# Side-chain choices in a minibinder against an HscB homolog

The target was the co-chaperone protein HscB homolog from Pasteurella multocida.

Target sequence: MNPFNIFDLPVDFHVDQATLSARYLALQKSLHPDNFTTHSAQEQRLAMQRSAEVNDALQILKDPILRAETIIAIYTGEQQNIEENSTRDMAFLMQQMQWREQLENIEAQQDSDQLVAFSADIEQTQQALLSELADALSSQQWQQAKVINDKLRFIKKLLLEVERVEEKLLDF

Starting binder sequence: PSFDEQKAELKRALEAGDQAKLDEYGRTLTFRQLYALFRPLFEEFEAEMASGSGGERERAERGYENLARLMFRFLLYRER

Modelled complex:
Amino acid sequence: MNPFNIFDLPVDFHVDQATLSARYLALQKSLHPDNFTTHSAQEQRLAMQRSAEVNDALQILKDPILRAETIIAIYTGEQQNIEENSTRDMAFLMQQMQWREQLENIEAQQDSDQLVAFSADIEQTQQALLSELADALSSQQWQQAKVINDKLRFIKKLLLEVERVEEKLLDF
Amino acid sequence: PSFDEQKAELKRALEAGDQAKLDEYGRTLTFRQLYALFRPLFEEFEAEMASGSGGERERAERGYENLARLMFRFLLYRER
Repeated sequence: MNPFNIFDLPVDFHVDQATLSARYLALQKSLHPDNFTTHSAQEQRLAMQRSAEVNDALQILKDPILRAETIIAIYTGEQQNIEENSTRDMAFLMQQMQWREQLENIEAQQDSDQLVAFSADIEQTQQALLSELADALSSQQWQQAKVINDKLRFIKKLLLEVERVEEKLLDF
Repeated sequence: PSFDEQKAELKRALEAGDQAKLDEYGRTLTFRQLYALFRPLFEEFEAEMASGSGGERERAERGYENLARLMFRFLLYRER
């Protein structure tokens, strides 16, 4: 499935969000069950399957990691192996372990000010990696794009852990 | 077990690719405890790859690769 084709969008890391939203709503309106009440059971099932495909395509295009993965797959025809790519960068893996240890210390100390500062630093790293990813994709540096995209997976996981700690500290 | 005993056991498991043992460490130790073990093992494997020969270098290379895989799995898939 090519999610860019579903929305009649160019294959590009930059996606006009207003255009994406408008085309998503138009497709789902045309596929609404109310439009198929007098159709065959088969036509109703096909409309439901198409609506699910439109939803899946939206999720792919809204997530820059999935979007980049899809673009790389379209141009290279290759399936990515995240484990093989990520395990070649030991310095990055060690940095991720250090960030997790730092987050554990912040949580244990219940230090909300340090948590805000930590989160801001990680978000700044995320934005830098997203900019690098966009540049690599536009330059068709597919291997570099894969490496950057894998780093973003770890950053996303780390930010989810930051959210967990934020919620814990608010409950106290 | 002592820290030195845990490190030696983990090093052997990494060199052998003993996935059941590696999974046990991942399940039972915290990030802090694992990082404390991983850092010296990383340094030992690097030194052995640089100075080792034949089977010693190959064993250290396997250990290094399996250490990276273990860290990858902790960072991405571990819920704790």

All structures and binding effects described here were predicted by computer, and none was measured.

## Trial 1: R73N

The binder mutation R73N ranked about the same as the starting design, which remained the current lead. On helix 4, R73 had formed a salt bridge with target E83, whereas the shorter, neutral asparagine found no lasting partner. That bridge seemed dispensable, although a new one between binder R32 and target E101 may have offset its loss.

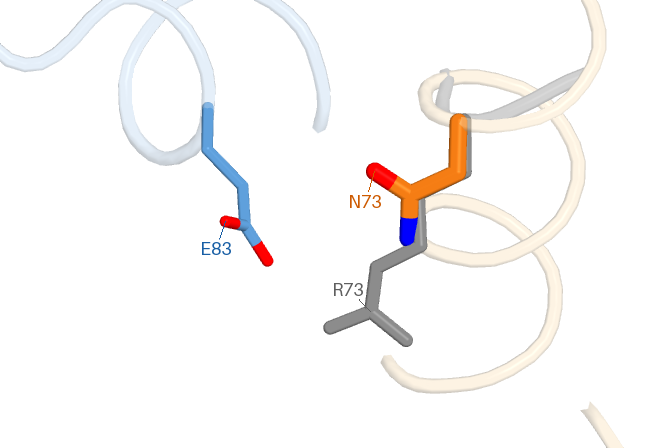
R73N beside target E83, with the old side chain in gray, the new one in orange and target residues in blue. Each close-up shows one of several predicted models, with close polar atoms joined by dashes; the text counts only contacts that most of the models share.

## Trial 2: Y35N, A68W and M71F

Combining Y35N, A68W and M71F left computed binding essentially level, and the set was not kept. On helix 3, Y35 had lain against target M94, M97, Q98 and E101; asparagine retained M97 and hydrogen-bonded to E101. On helix 4, the bulky W68 spread across target S86, R88, M90 and L93, while F71 kept L93 and exchanged M90 and M94 for M97. Gains and losses may have cancelled out.

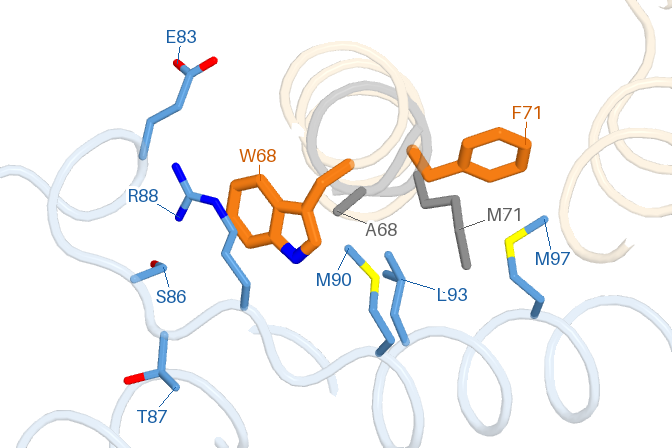
A68W and M71F among target residues including S86, R88, M90, L93 and M97.

## Trial 3: R73H

R73H made no real difference to the ranking, so the current lead stood. Histidine replaced the salt bridge to target E83 with a hydrogen bond. Taken with R73N, this suggested that the binder did not need a positive charge here.

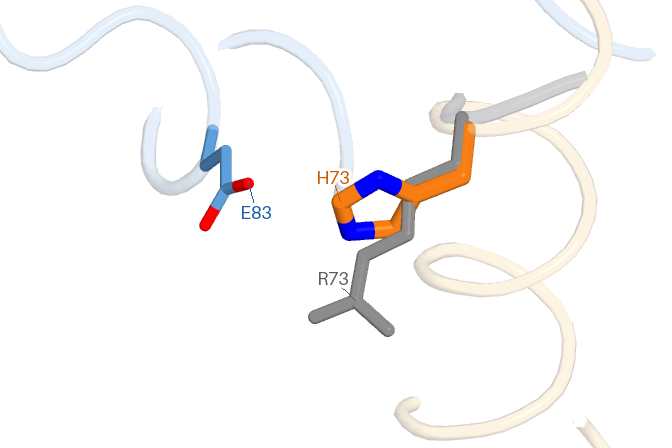
R73H next to target E83.

## Trial 4: F74W

Computed binding went down with F74W, and it was dropped. Neither ring at this helix 4 position made lasting contact with the target, so direct contacts did not explain the result. Elsewhere, binder F38 moved from target M97 to M90 and M94, and binder M71 lost target M90. The larger indole may have disturbed its neighbors.

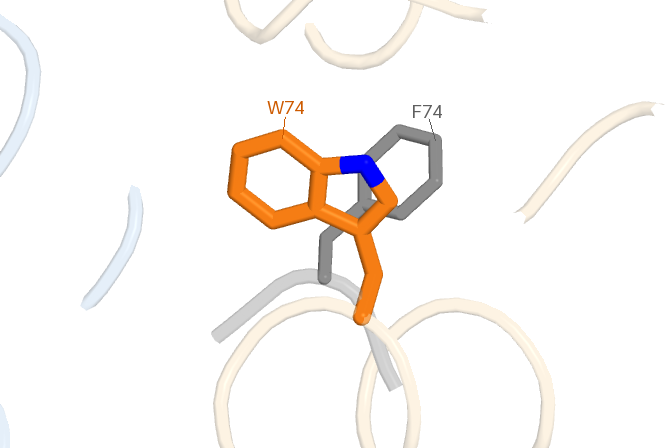
F74W, with no target residue near enough to be drawn.

## Trial 5: F42L, Y64V and M71H

The triple mutation F42L, Y64V and M71H ranked far worse and was discarded. All three original side chains had touched target M90, with M71 also reaching L93 and M94. The variant could not be placed reliably on the target, leaving its contacts unknown. Shrinking two aromatics while putting a polar ring into this hydrophobic patch plausibly undermined it, but no single mutation could be blamed.

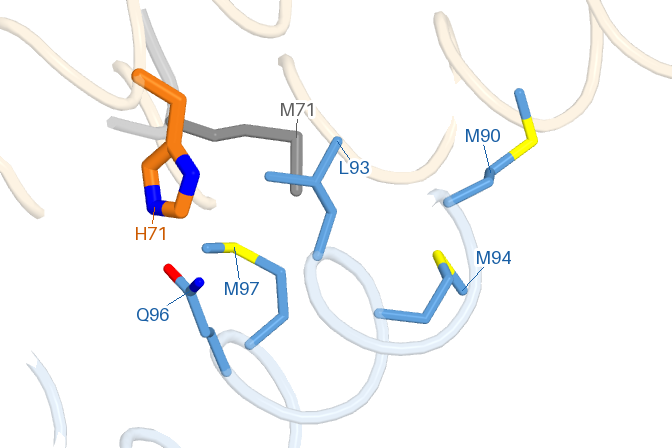
M71H with target M90, L93, M94, Q96 and M97.

## Trial 6: L75A

L75A was predicted to diminish binding greatly, and leucine stayed. From helix 4, L75 had nestled among target L93, Q96, M97, R100 and F154, with a backbone hydrogen bond to R100. Alanine reached only F154, and the binder shifted, its F31 and F38 both losing target M97. A methyl group was apparently too small to anchor this site.

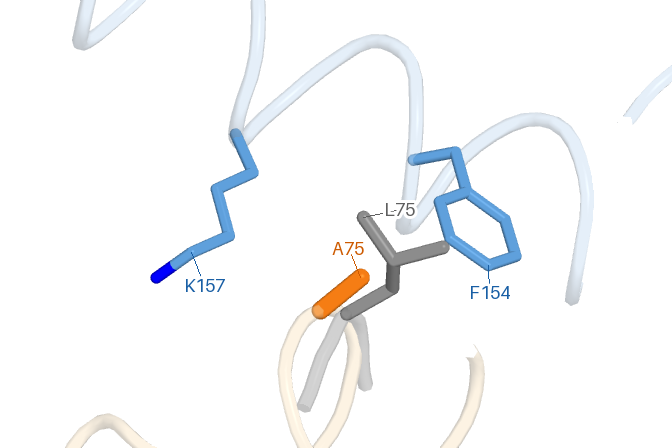
L75A near target F154 and K157, with the old binder overlaid on the new pose.

## Trial 7: L75F

By the score, L75F was inferior to the current lead and did not replace it. Phenylalanine kept the same target partners as leucine, including the backbone hydrogen bond to R100. However, binder F31 lost target M97 and binder A68 lost target T87, while other contacts formed. The site probably accommodated the ring only at some cost to the surrounding fit.

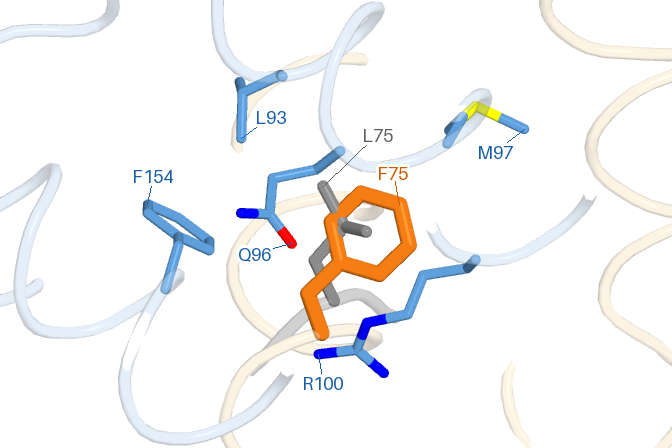
L75F surrounded by target L93, Q96, M97, R100 and F154.

## Trial 8: F31E

With F31E, the design was far less likely to bind, by the model, and it was set aside. F31 on helix 3 had rested against target M97 and R100. Glutamate made a salt bridge with R100, but it gave up M97 and sat near the like-charged target E161 as the binder shifted. The ion pair apparently could not make up for lost nonpolar packing and added repulsion.

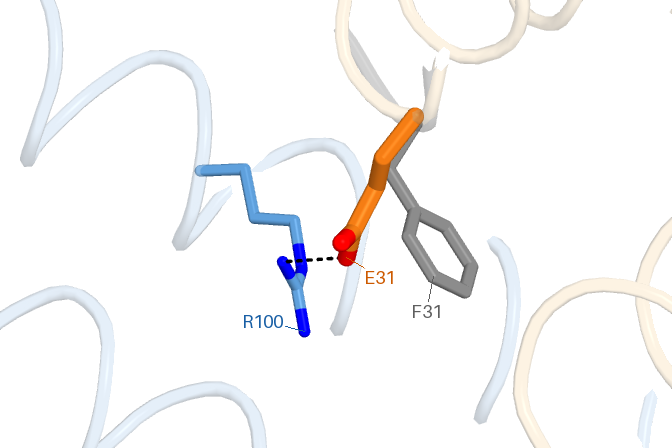
F31E beside target R100, with the old binder overlaid on the new pose.

## Trial 9: Y35H, R73N and L76S

Together, Y35H, R73N and L76S ranked worse and were not carried forward. H35 kept target M97 and Q98 and hydrogen-bonded to E101, but lost M94. N73 again gave up target E83, and S76 traded leucine's packing against target R153 for a backbone hydrogen bond to K157. Since R73N alone had been neutral, the smaller side chains at 35 and 76 were the likelier causes.

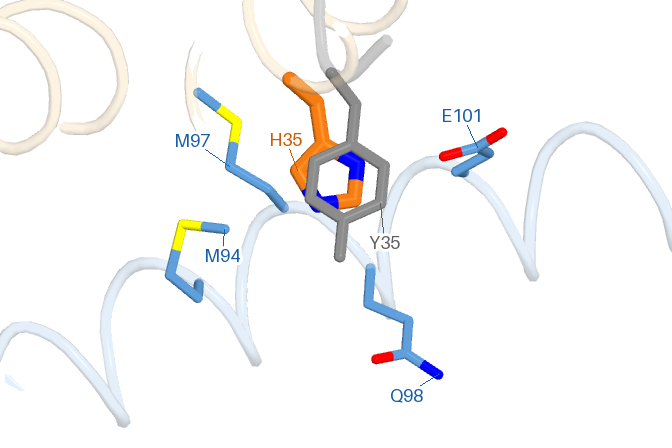
Y35H facing target M94, M97, Q98 and E101.

## Trial 10: L76K

L76K lowered computed binding and was rejected. Leucine's contact with target R153 gave way to a backbone hydrogen bond to K157, and binder F72 lost target I82 and E83. A positive charge may have been unwelcome beside these basic target residues. The same contact changes had appeared in the serine-containing variant, though, so lost packing was also a plausible cause.

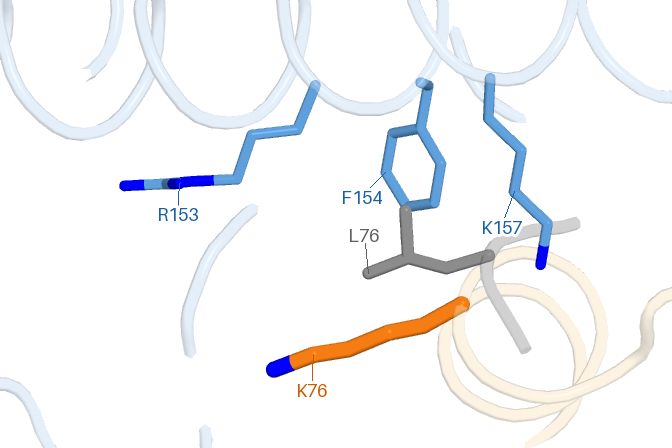
L76K near target R153, F154 and K157.

## Trial 11: L34A, A68R and F72I

The combination of L34A, A68R and F72I was predicted to boost binding and became the current lead. F72 had touched target I82, E83, S86, T87 and F154, whereas the branched I72 settled against the hydrophobic L93 and F154. R68 kept target M90 and moved from T87 to the loop residue R88, despite their like charges. A34 only grazed target M97, where leucine had made no lasting contact.

Binder E65 also gained a salt bridge with target R88, while binder R73 lost its bridge to target E83. A better hydrophobic fit at 72 was one possible explanation, but none of the three mutations was tested alone.

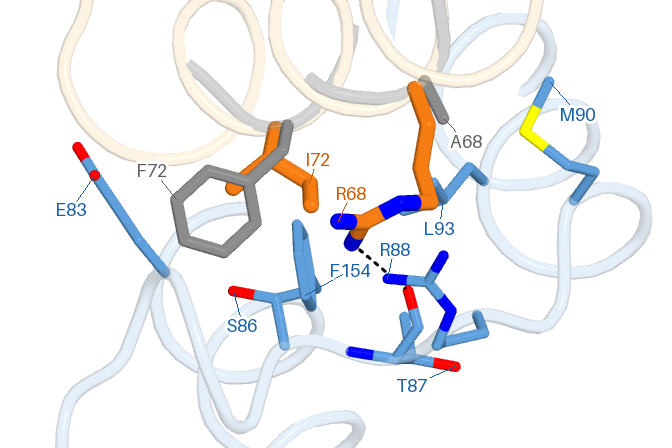
F72I and A68R with target residues including T87, R88, M90, L93 and F154.

## Trial 12: E65Y

E65Y ranked roughly level with the current lead and was not adopted. Tyrosine at this helix 4 position removed the salt bridge to target R88 and found no stable partner. Meanwhile, binder R68 moved clear of that residue's charge and hydrogen-bonded to the backbone of target S86, which may have compensated.

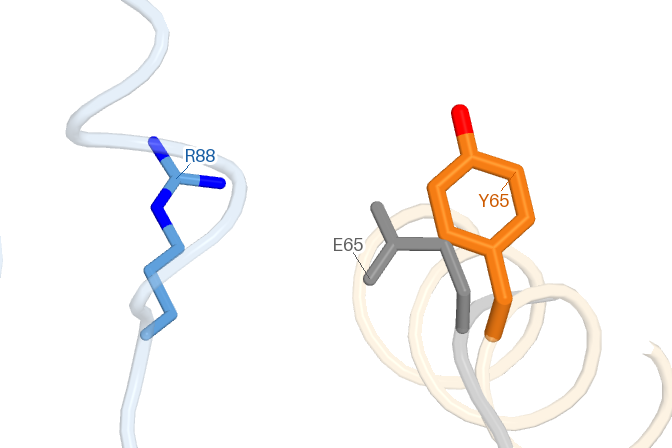
E65Y beside target R88.

## Trial 13: F74L

F74L was slightly superior by the score and joined the current lead. In this background F74 had lain against target M97, while leucine only brushed M97 and R100, so the contacts did not explain the gain. Given the earlier decline with tryptophan, less bulk may have suited this position.

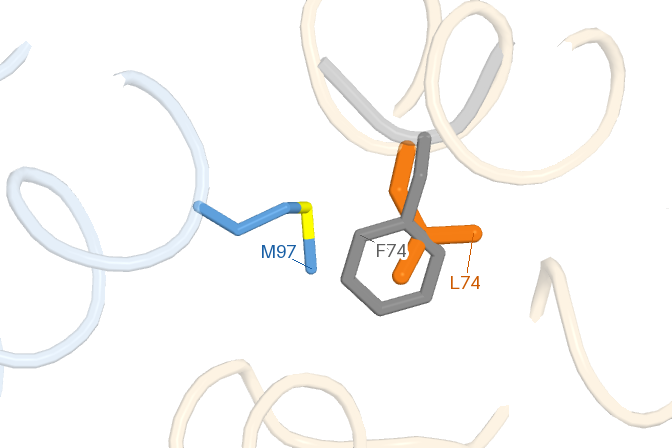
F74L next to target M97.

## Trial 14: L75Y

Computed binding fell sharply with L75Y, so leucine was retained. Tyrosine kept target M97, R100 and F154 but lost Q96, and binder F31 lost its contacts with target M97 and E104. New polar contacts elsewhere did not rescue the design. As with phenylalanine, the ring probably fitted poorly, and a hydroxyl in this largely nonpolar site may have added to the cost.

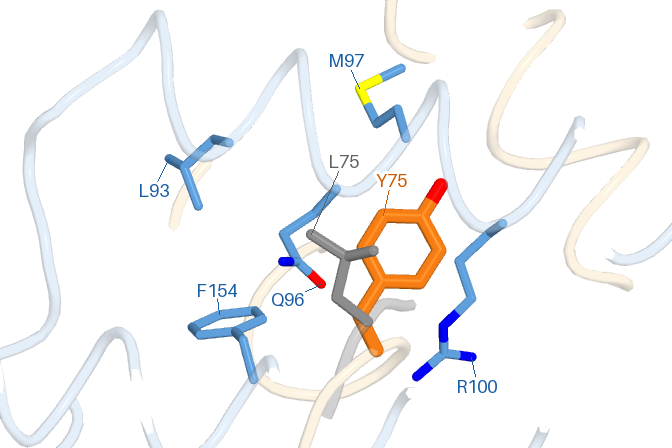
L75Y among target L93, Q96, M97, R100 and F154.

## Trial 15: F31D, I72V and L75I

The model made the F31D, I72V and L75I variant less likely to bind, and it was left behind. D31 lost target M97 and brought negative charge close to E104 and E161. V72 kept isoleucine's partners, while I75 lost both its packing and its backbone hydrogen bond with target R100. The acid at 31 echoed F31E, though the altered branching at 75 could also have contributed.

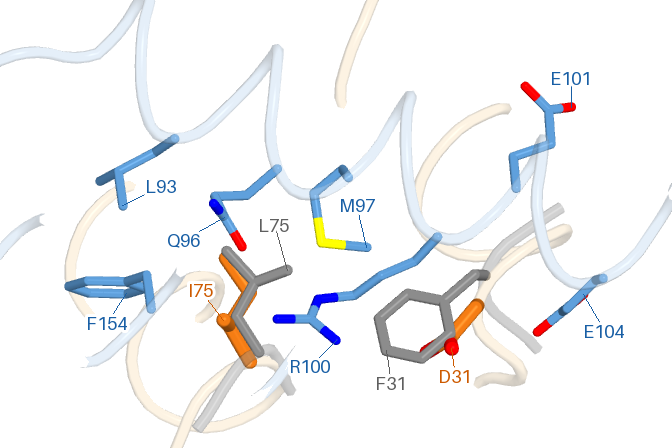
L75I and F31D with target residues including M97, R100, E104 and F154.

## Trial 16: L76Q

Predicted binding hardly changed with L76Q, and the current lead kept its leucine. L76 had been touching target R153 and F154, and glutamine lay against F154 and K157 instead. A neutral polar side chain thus seemed acceptable if it still packed against the target, although lysine and serine had been tried in an earlier background.

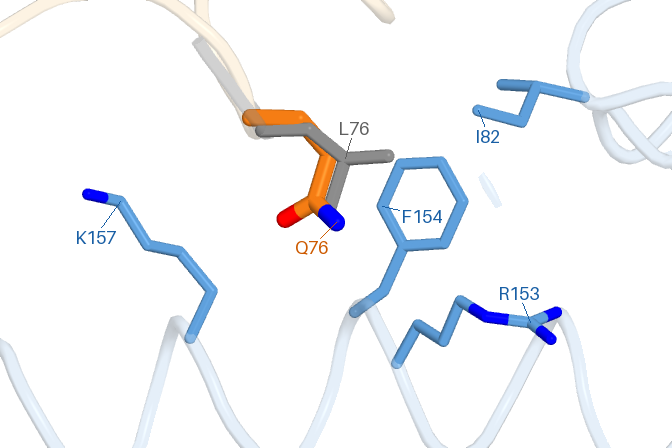
L76Q near target I82, R153, F154 and K157.

## Trial 17: F42V

F42V ranked slightly better and was kept. Valine on helix 3 touched target M90 and M94 just as phenylalanine had, while binder R68 lost target M90 and binder F31 stopped packing against target E104. These contacts offered no clear reason for the small gain, but a compact hydrophobic side chain appeared sufficient.

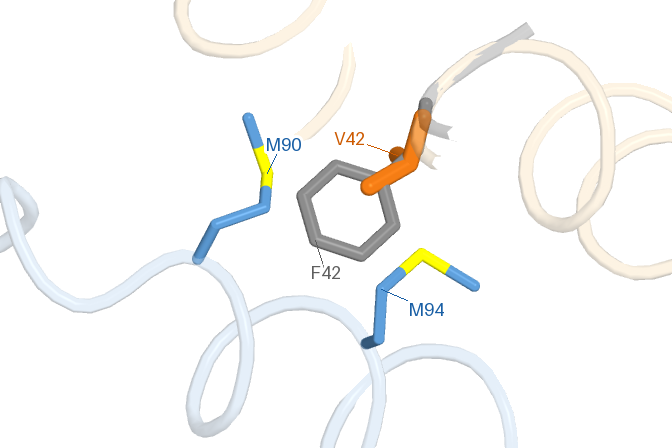
F42V against target M90 and M94.

## The final design and what the predictions favor

The best design overall carried L34A, F42V, A68R, F72I and F74L. It ranked far better than the start, and its interface was predicted with confidence.

Final binder sequence: PSFDEQKAELKRALEAGDQAKLDEYGRTLTFRQAYALFRPLVEEFEAEMASGSGGERERAERGYENLRRLMIRLLLYRER

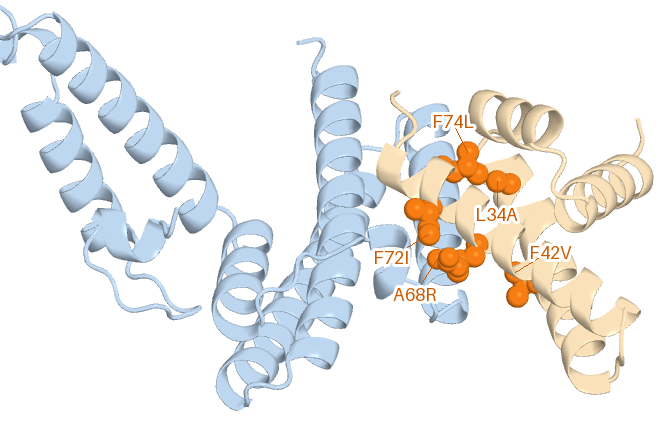
The final complex, with the target in pale blue, the binder in pale orange and side chains that differ from the start as orange spheres.

The predictions favored a binder that covered target M90, L93, M94, M97 and F154 with well-fitted, mostly nonpolar side chains. Binder F31, Y35, F38 and V42 supplied these from helix 3, and Y64, M71, I72, L75 and L76 from helix 4. The clearest preferences were leucine at 75 and phenylalanine over an acid at 31. Smaller aliphatic residues were slightly preferred to phenylalanine at 42 and 74, whereas A34, R68 and I72 were supported only as a set. Salt bridges from binder 65 and 73 could be lost with little effect.

The predictions argued against alanine or an aromatic ring at binder 75, negative charge at 31, tryptophan at 74 and lysine at 76. They also disfavored trimming 42 and 64 while making 71 polar, which altered much of the cover over target M90 at once.